# Recognizing a helix and a strand edge on RelE

A site built from a helix and a neighbouring strand poses a mixed chemical problem: a binder must cover nonpolar surface while replacing the hydrogen bonds that polar groups make with water. Here the target is the addiction module toxin RelE from Actinomycetaceae, and the binder is a nanobody. All structures and outcomes are computed rather than measured, each effect coming from a comparison of predicted interfaces.

Target sequence: MWIFQFHETGCKAVFKKFAPQQALLEDAITHALNAQLETDFVKTKLASRRTFEGLKVYECRVNTGKLPALRVAFTVRDRTVTVVYLSNHIQKSDFTHEIEAFLK

Starting nanobody: EVQLQASGGGLVQPGGSLRLSCAASGIVSRIMIMSWYRQAPGKQREVVATIMRGGTTQYQDSVEGRFTISRDMAKNTVYLQMNSLKPEDTAVYFCNALTQGDDVTFYWGQGTQVTVSS

Backbone model:
């Protein structure tokens, strides 16, 4: 069984912006990351060459169907998946700038 | 893209049973996860039961032991068997599918009303 955690600082802006739907967002992100885990990350791209706490940072785009699409940056260690950053800016160049500033 | 058709709702007495169906069509080979959600009046939509492609299931605590999610792979259909129904189970139930391609995308079916009343 996998444990999912959301980084307080990296997820704060998106959760604040969509506070009335935060539970739905957390469920959607968790389901999306479960799908990545079932494929053993075969199609999962890195968010940056930079690491977070020594771990590779993966990304995926999530289209919830009910809210604006998100990009999700996450790490995996010991059966724990940590969402380190969320952005509602889905353009790759915008997200790369955001995540690399966050990972600095 | 994926289309979902949910059915099987209705009015039942407390302690009764219903079976919901959700048939998927379109590019179904990309479906990784199917779920049932529900939304009661004035409440947020919440996940009730989930089945992953590998067969793993998950349930909301309030329904575990009473509800069973299952699937027919040949028909691309998932079912929610709802037993020991309570008034607090009254809600519109929605089917949802998660697909994995370049993006992770969720598709929603139309709701089906379940009413549990004396």
């Amino acid at each position: 069984m996998w444990i999912f955690q959301f980084h307080e600082t990296g997820c704060k802006a998106v959760f604040k912006k969509f506070a009335p739907q935060q539970a739905l967002l957390e469920d959607a992100i968790t389901h999306a990351l479960n799908a990545q885990l079932e494929t053993d990350f075969v199609k999962t791209k890195l968010a940056s060459r930079r690491t977070f706490e020594g771990l590779k940072v993966y990304e995926c785009r999530v289209n919830t169907g009910k809210l604006p699409a998100l990009r999700v940056a996450f790490t995996v260690r010991d059966r724990t998946v940590t969402v380190v950053y969320l952005s509602n800016h889905i353009q790759k160049s915008d997200f790369t700038h955001e995540i690399e500033a966050f990972l600095k | 893209e994926v289309q979902l058709q949910a059915s099987g709702g209705g009015l039942v007495q407390p302690g009764g049973s219903l079976r919901l169906s959700c048939a998927a069509s379109g590019i179904v080979s990309r479906i990784m996860i199917m779920s049932w959600y529900r939304q009661a009046p004035g409440k947020q939509r919440e996940v009730v039961a989930t089945i992953m492609r590998g067969g793993t299931t998950q349930y909301q605590d309030s329904v575990e032991g009473r509800f069973t999610i299952s699937r027919d792979m040949a028909k691309n259909t998932v079912y929610l068997q709802m037993n020991s129904l309570k008034p607090e189970d009254t809600a519109v139930y929605f089917c949802n599918a998660l697909t994995q391609g370049d993006d992770v995308t969720f598709y929603w079916g139309q709701g089906t009303q379940v009413t549990v009343s004396s």

Numbering is sequential along each chain, not by an antibody scheme. Each candidate is made from and compared with the template, the best design so far. Initially, the nanobody's CDR3 loop pairs with the target strand at R61 and N63, while all three CDR loops meet the target helix around H31 to A35.

## N96L

Binder N96, at the base of CDR3, has no steady target contact. With leucine there, predicted affinity increases, and the candidate becomes the template. L96 only grazes target H31, but binder S35 gains a hydrogen bond to that histidine, so the benefit may come from resettling the neighbours.

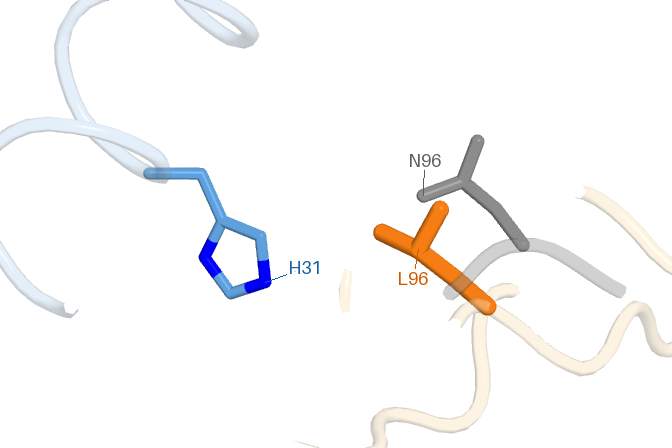
N96L beside target H31, with the old side chain gray, the new one orange and the target blue. In every panel, a dashed line is a polar contact in that particular model; some don't hold up in repeat predictions, and the text doesn't count them.

## D102E and F106H

In CDR3, D102 brushes target R61, while F106 rests on target A28, A32 and T64. The pair is predicted to weaken binding and is dropped. E102 forms a salt bridge with target K45, and H106 keeps the backbone pairing but leaves target A32. A polar ring may suit this patch less well, though neither substitution is isolated.

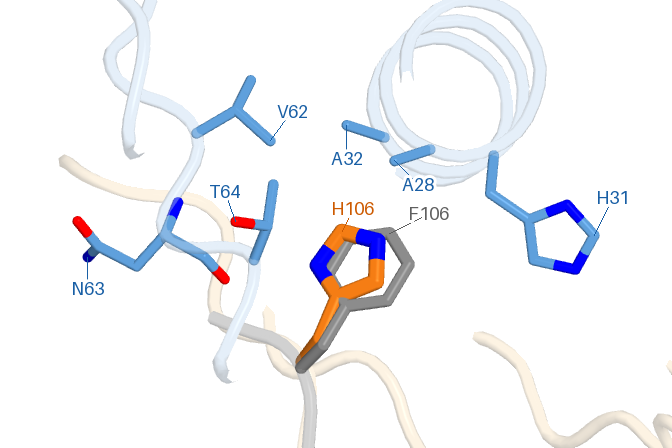
F106H among target A28, H31, A32 and T64.

## I33P and L98D

Binder I33 in CDR1 and L98 in CDR3 both lie against target H31, and I33 also meets target A35. The modelled interaction gets much weaker, so the template stands. No reliable pose emerges. Proline may distort CDR1, or aspartate may bury an unpaired charge.

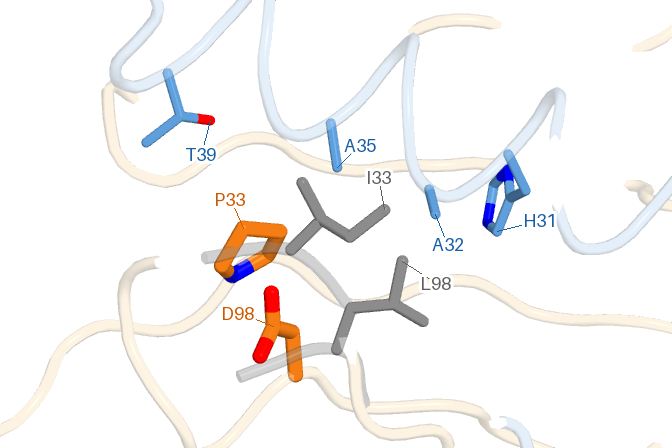
I33P and L98D laid onto the template's pose, near target H31 and A35.

## V104F and T105S

In the paired stretch of CDR3, V104 contacts target A32 and C60, and T105 contacts target N63. Predicted affinity decreases, and neither substitution is kept. F104 additionally reaches target Q36 and V62, but S105 scarcely meets N63. Crowding by the ring or loss of threonine's methyl group could be responsible.

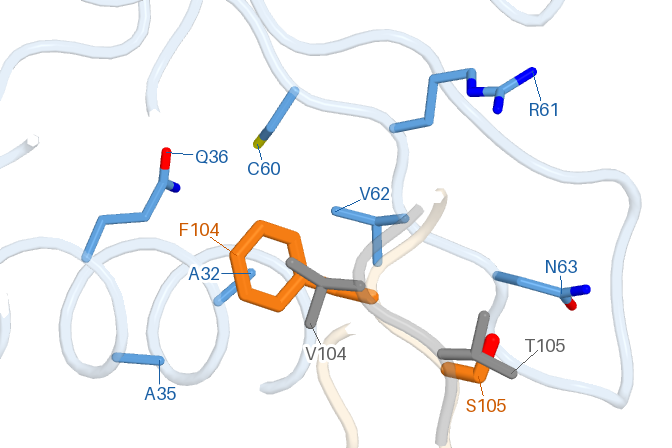
V104F and T105S with target A32, Q36, C60, V62 and N63.

## D103S

Binder D103 in CDR3 forms a salt bridge with target R61. Serine is predicted to stabilize the complex and enters the template. It stays against R61, now through a hydrogen bond. The salt bridge may not have repaid the cost of stripping water from a carboxylate.

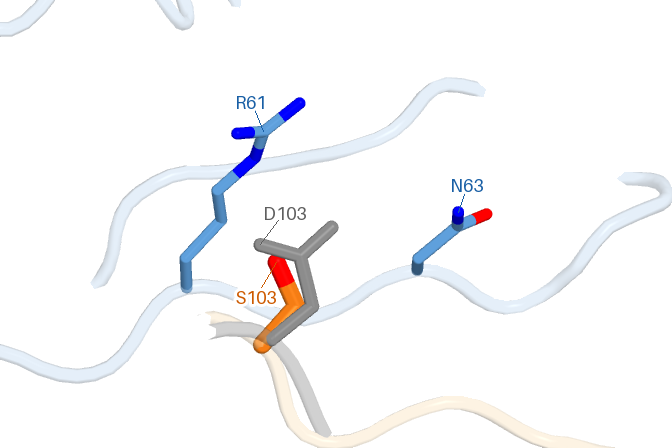
D103S beside target R61 and N63.

## L98P and S103E

Binder L98 leans on target H31, and S103 hydrogen-bonds to target R61. Replacing both sharply decreases predicted affinity, and the candidate is set aside. Its placement is too uncertain to read contacts from. Proline, which lacks an amide hydrogen, may disrupt CDR3, and glutamate returns a negative charge to position 103.

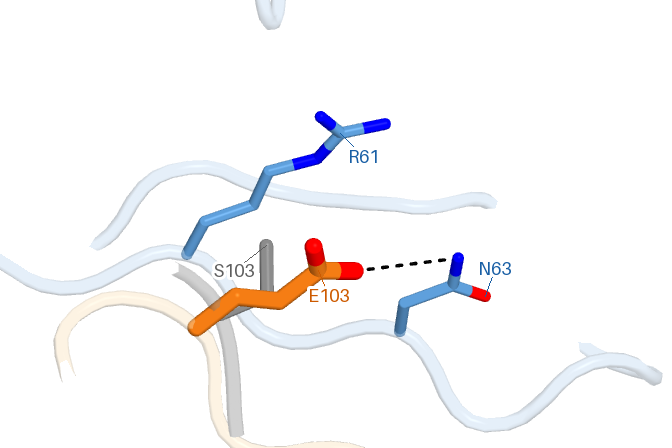
S103E near target R61 and N63.

## T105H

Binder T105 sits against target N63, within the strand pairing. Histidine is predicted to destabilize the complex severely, so threonine stays. The candidate has no dependable binding geometry, perhaps because a bulky ring fits poorly where a small, strand-favoring residue stood.

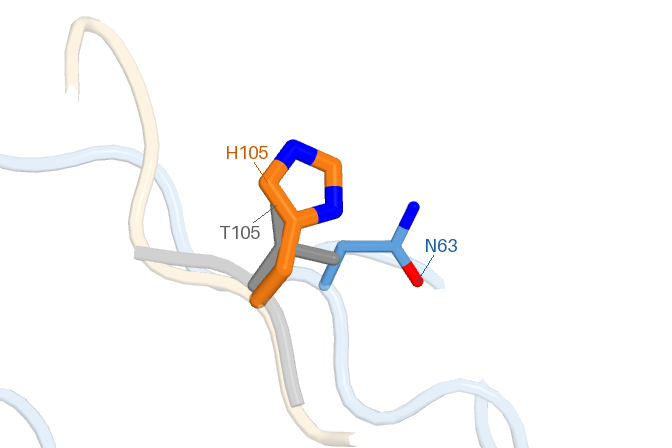
T105H next to target N63.

## G54R and L98V

Binder G54 in CDR2 makes no lasting contact, whereas L98 touches target H31. The modelled interaction gets much stronger, and both substitutions are carried forward. R54 forms salt bridges with target E38 and D40 and hydrogen-bonds to the backbone of L37 and E38, while V98 only skims the helix. Arginine's fit to this acidic helix end is the likelier cause, although this candidate cannot separate the two.

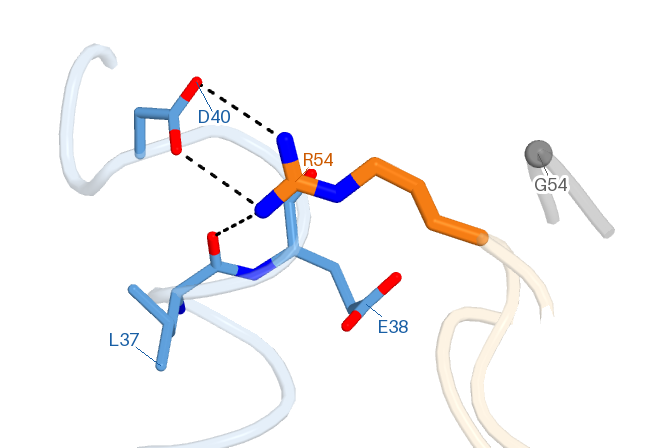
G54R with target L37, E38 and D40.

## F106L

The ring of binder F106 covers target A28, H31 and T64. Leucine is predicted to weaken binding and is not adopted. It preserves the backbone hydrogen bond and the contacts with A28 and T64 but misses H31, suggesting that breadth matters here as well as hydrophobicity.

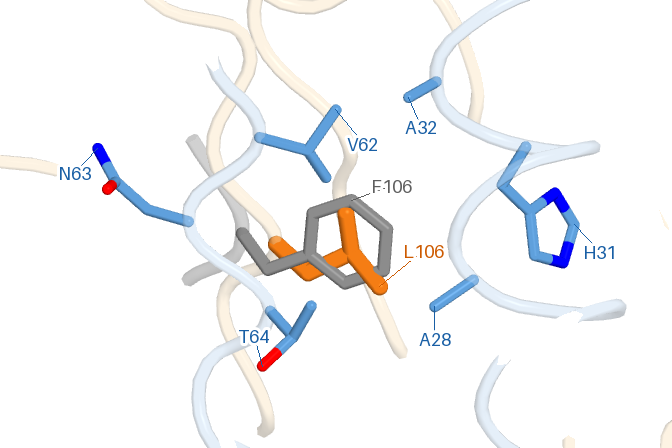
F106L among target A28, H31 and T64.

## L96I

Binder L96 lies just within reach of target H31. With its isomer, predicted affinity decreases, and leucine remains. I96 touches H31 just as lightly, but binder Y37 loses its hydrogen bond to that residue. Branching nearer the backbone may disturb the surrounding side chains.

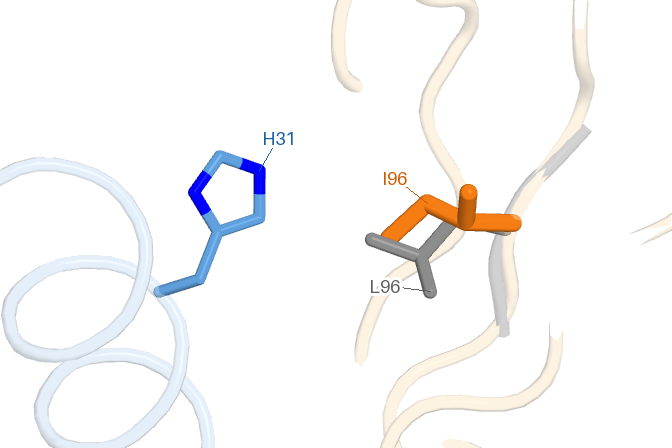
L96I beside target H31.

## M32L and V104I

Binder M32 in CDR1 lies across target A35 and E38, and V104 meets target A32 and Q36. Together the substitutions are predicted to destabilize the complex, leaving the template unchanged. L32 adds target T39 and I104 adds target C60, yet hydrogen bonds from binder Y37 to target H31 and from binder Q44 to target P20 disappear. The extra packing may shift the nanobody at the framework's expense.

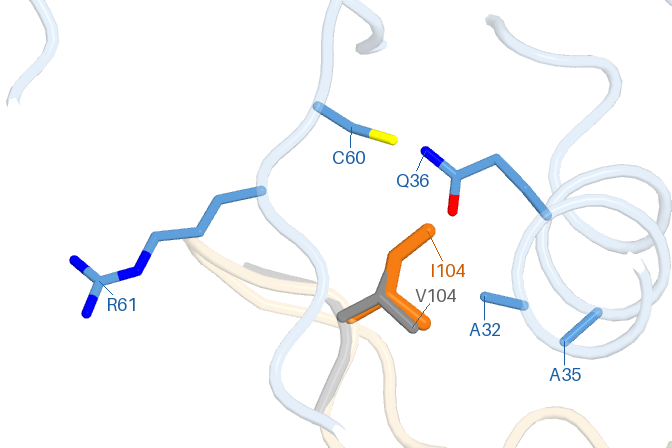
V104I with target A32, Q36 and C60.

## V104I

Binder V104, against target A32 and Q36, now changes alone. Predicted affinity is essentially unchanged, and the template keeps valine. I104 retains the strand pairing and also touches target A35. An extra carbon thus seems tolerated, which points to M32L, alone or in combination, as the previous candidate's liability.

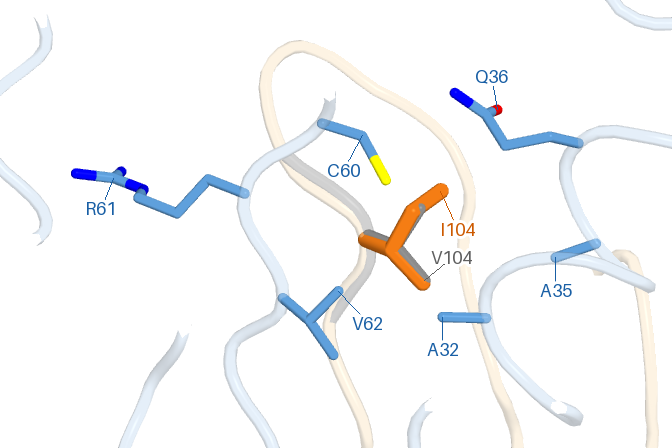
V104I with target A32, A35 and Q36.

## V98A and Q100D

In CDR3, V98 lightly touches target H31 and A35, and Q100 hydrogen-bonds to target Q36 and T39. A large decrease in predicted affinity follows, and both substitutions are discarded. D100 trades those hydrogen bonds for a salt bridge with target K43, while A98 withdraws from H31. The trade may be unfavorable, or alanine may leave a gap.

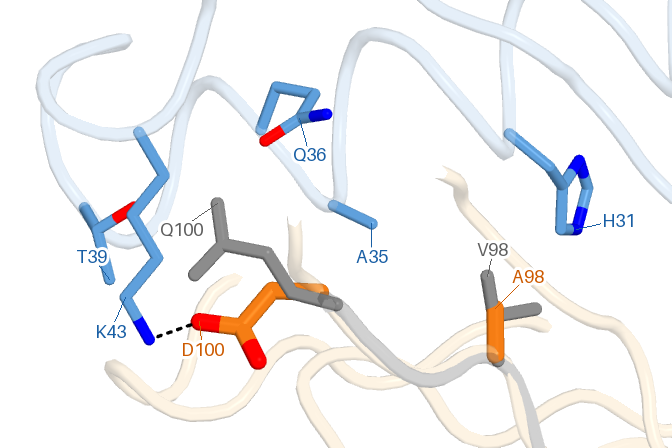
V98A and Q100D near target H31, A35, Q36, T39 and K43.

## R54S

Binder R54 engages both the backbone and the acidic side chains at the end of the target helix. Serine is predicted to weaken binding greatly, so arginine is retained. S54 still hydrogen-bonds to target E38, but the salt bridges are gone. This single change supports the inference that arginine's charge and reach drive much of the earlier gain.

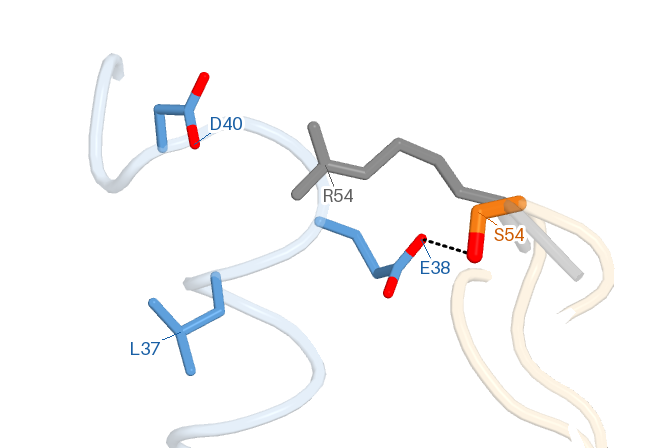
R54S with target L37, E38 and D40.

## F106T

Binder F106 spans target A28, H31 and T64 while its backbone pairs with target N63. With threonine, the modelled interaction gets far weaker, and the template is kept. The backbone hydrogen bond survives, but the side-chain packing does not. The decline from phenylalanine through leucine to threonine suggests a need for broad nonpolar surface.

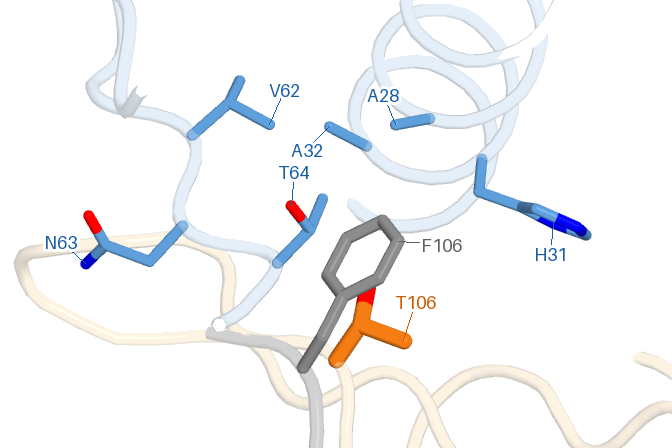
F106T among target A28, H31, N63 and T64.

## V98L and V104F

Binder V98 grazes target H31 and A35, and V104 rests on target A32 and Q36. Enlarging both is predicted to destabilize the complex greatly, and the valines stay. L98 regains packing against H31 and F104 adds target A35 and C60, but binder M32, Y37 and Q44 lose contacts. As with the earlier F104 candidate, added bulk may pry other parts of the interface apart.

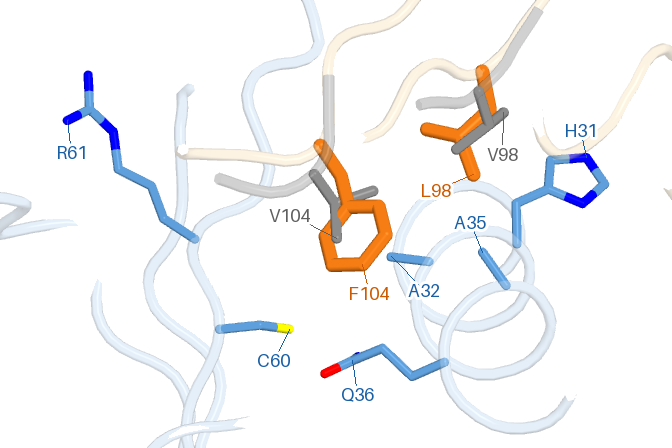
V98L and V104F near target H31, A32, A35, Q36 and C60.

## The resulting design and what RelE asks of a binder

The best design overall carries G54R, N96L, L98V and D103S, and its predicted affinity is far higher than that of the starting nanobody.

Final sequence: EVQLQASGGGLVQPGGSLRLSCAASGIVSRIMIMSWYRQAPGKQREVVATIMRRGTTQYQDSVEGRFTISRDMAKNTVYLQMNSLKPEDTAVYFCLAVTQGDSVTFYWGQGTQVTVSS

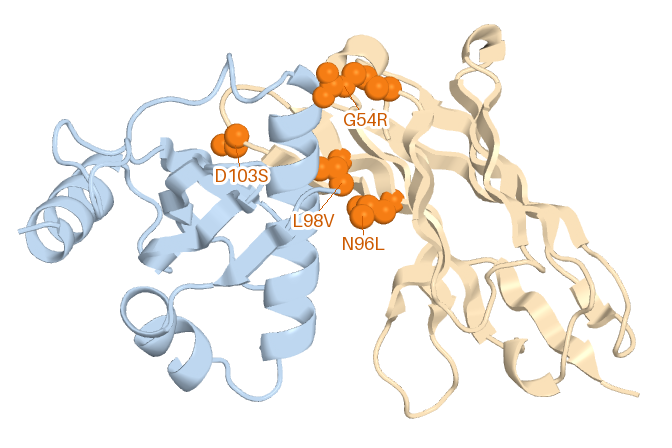
The whole final complex, with the target pale blue, the binder pale orange and the side chains that differ from the start as orange spheres.

The predictions favor a CDR3 that pairs with the target strand and presents serine rather than an acid at 103, valine or isoleucine at 104, threonine at 105 and phenylalanine at 106. They also favor a long, positive side chain at binder position 54, facing target E38 and D40.

Along the helix, the preferred binder has leucine at 96 and retains M32, I33, V98 and Q100, although the evidence for those four comes from paired substitutions. Binder S35 and Y37 supply hydrogen bonds to target H31.

The predictions disfavor histidine at 105 and smaller side chains at 106, as well as candidates with proline at 33 or 98 or phenylalanine at 104. A new salt bridge or extra packing does not by itself ensure stronger predicted binding, and each must be weighed against the contacts lost elsewhere.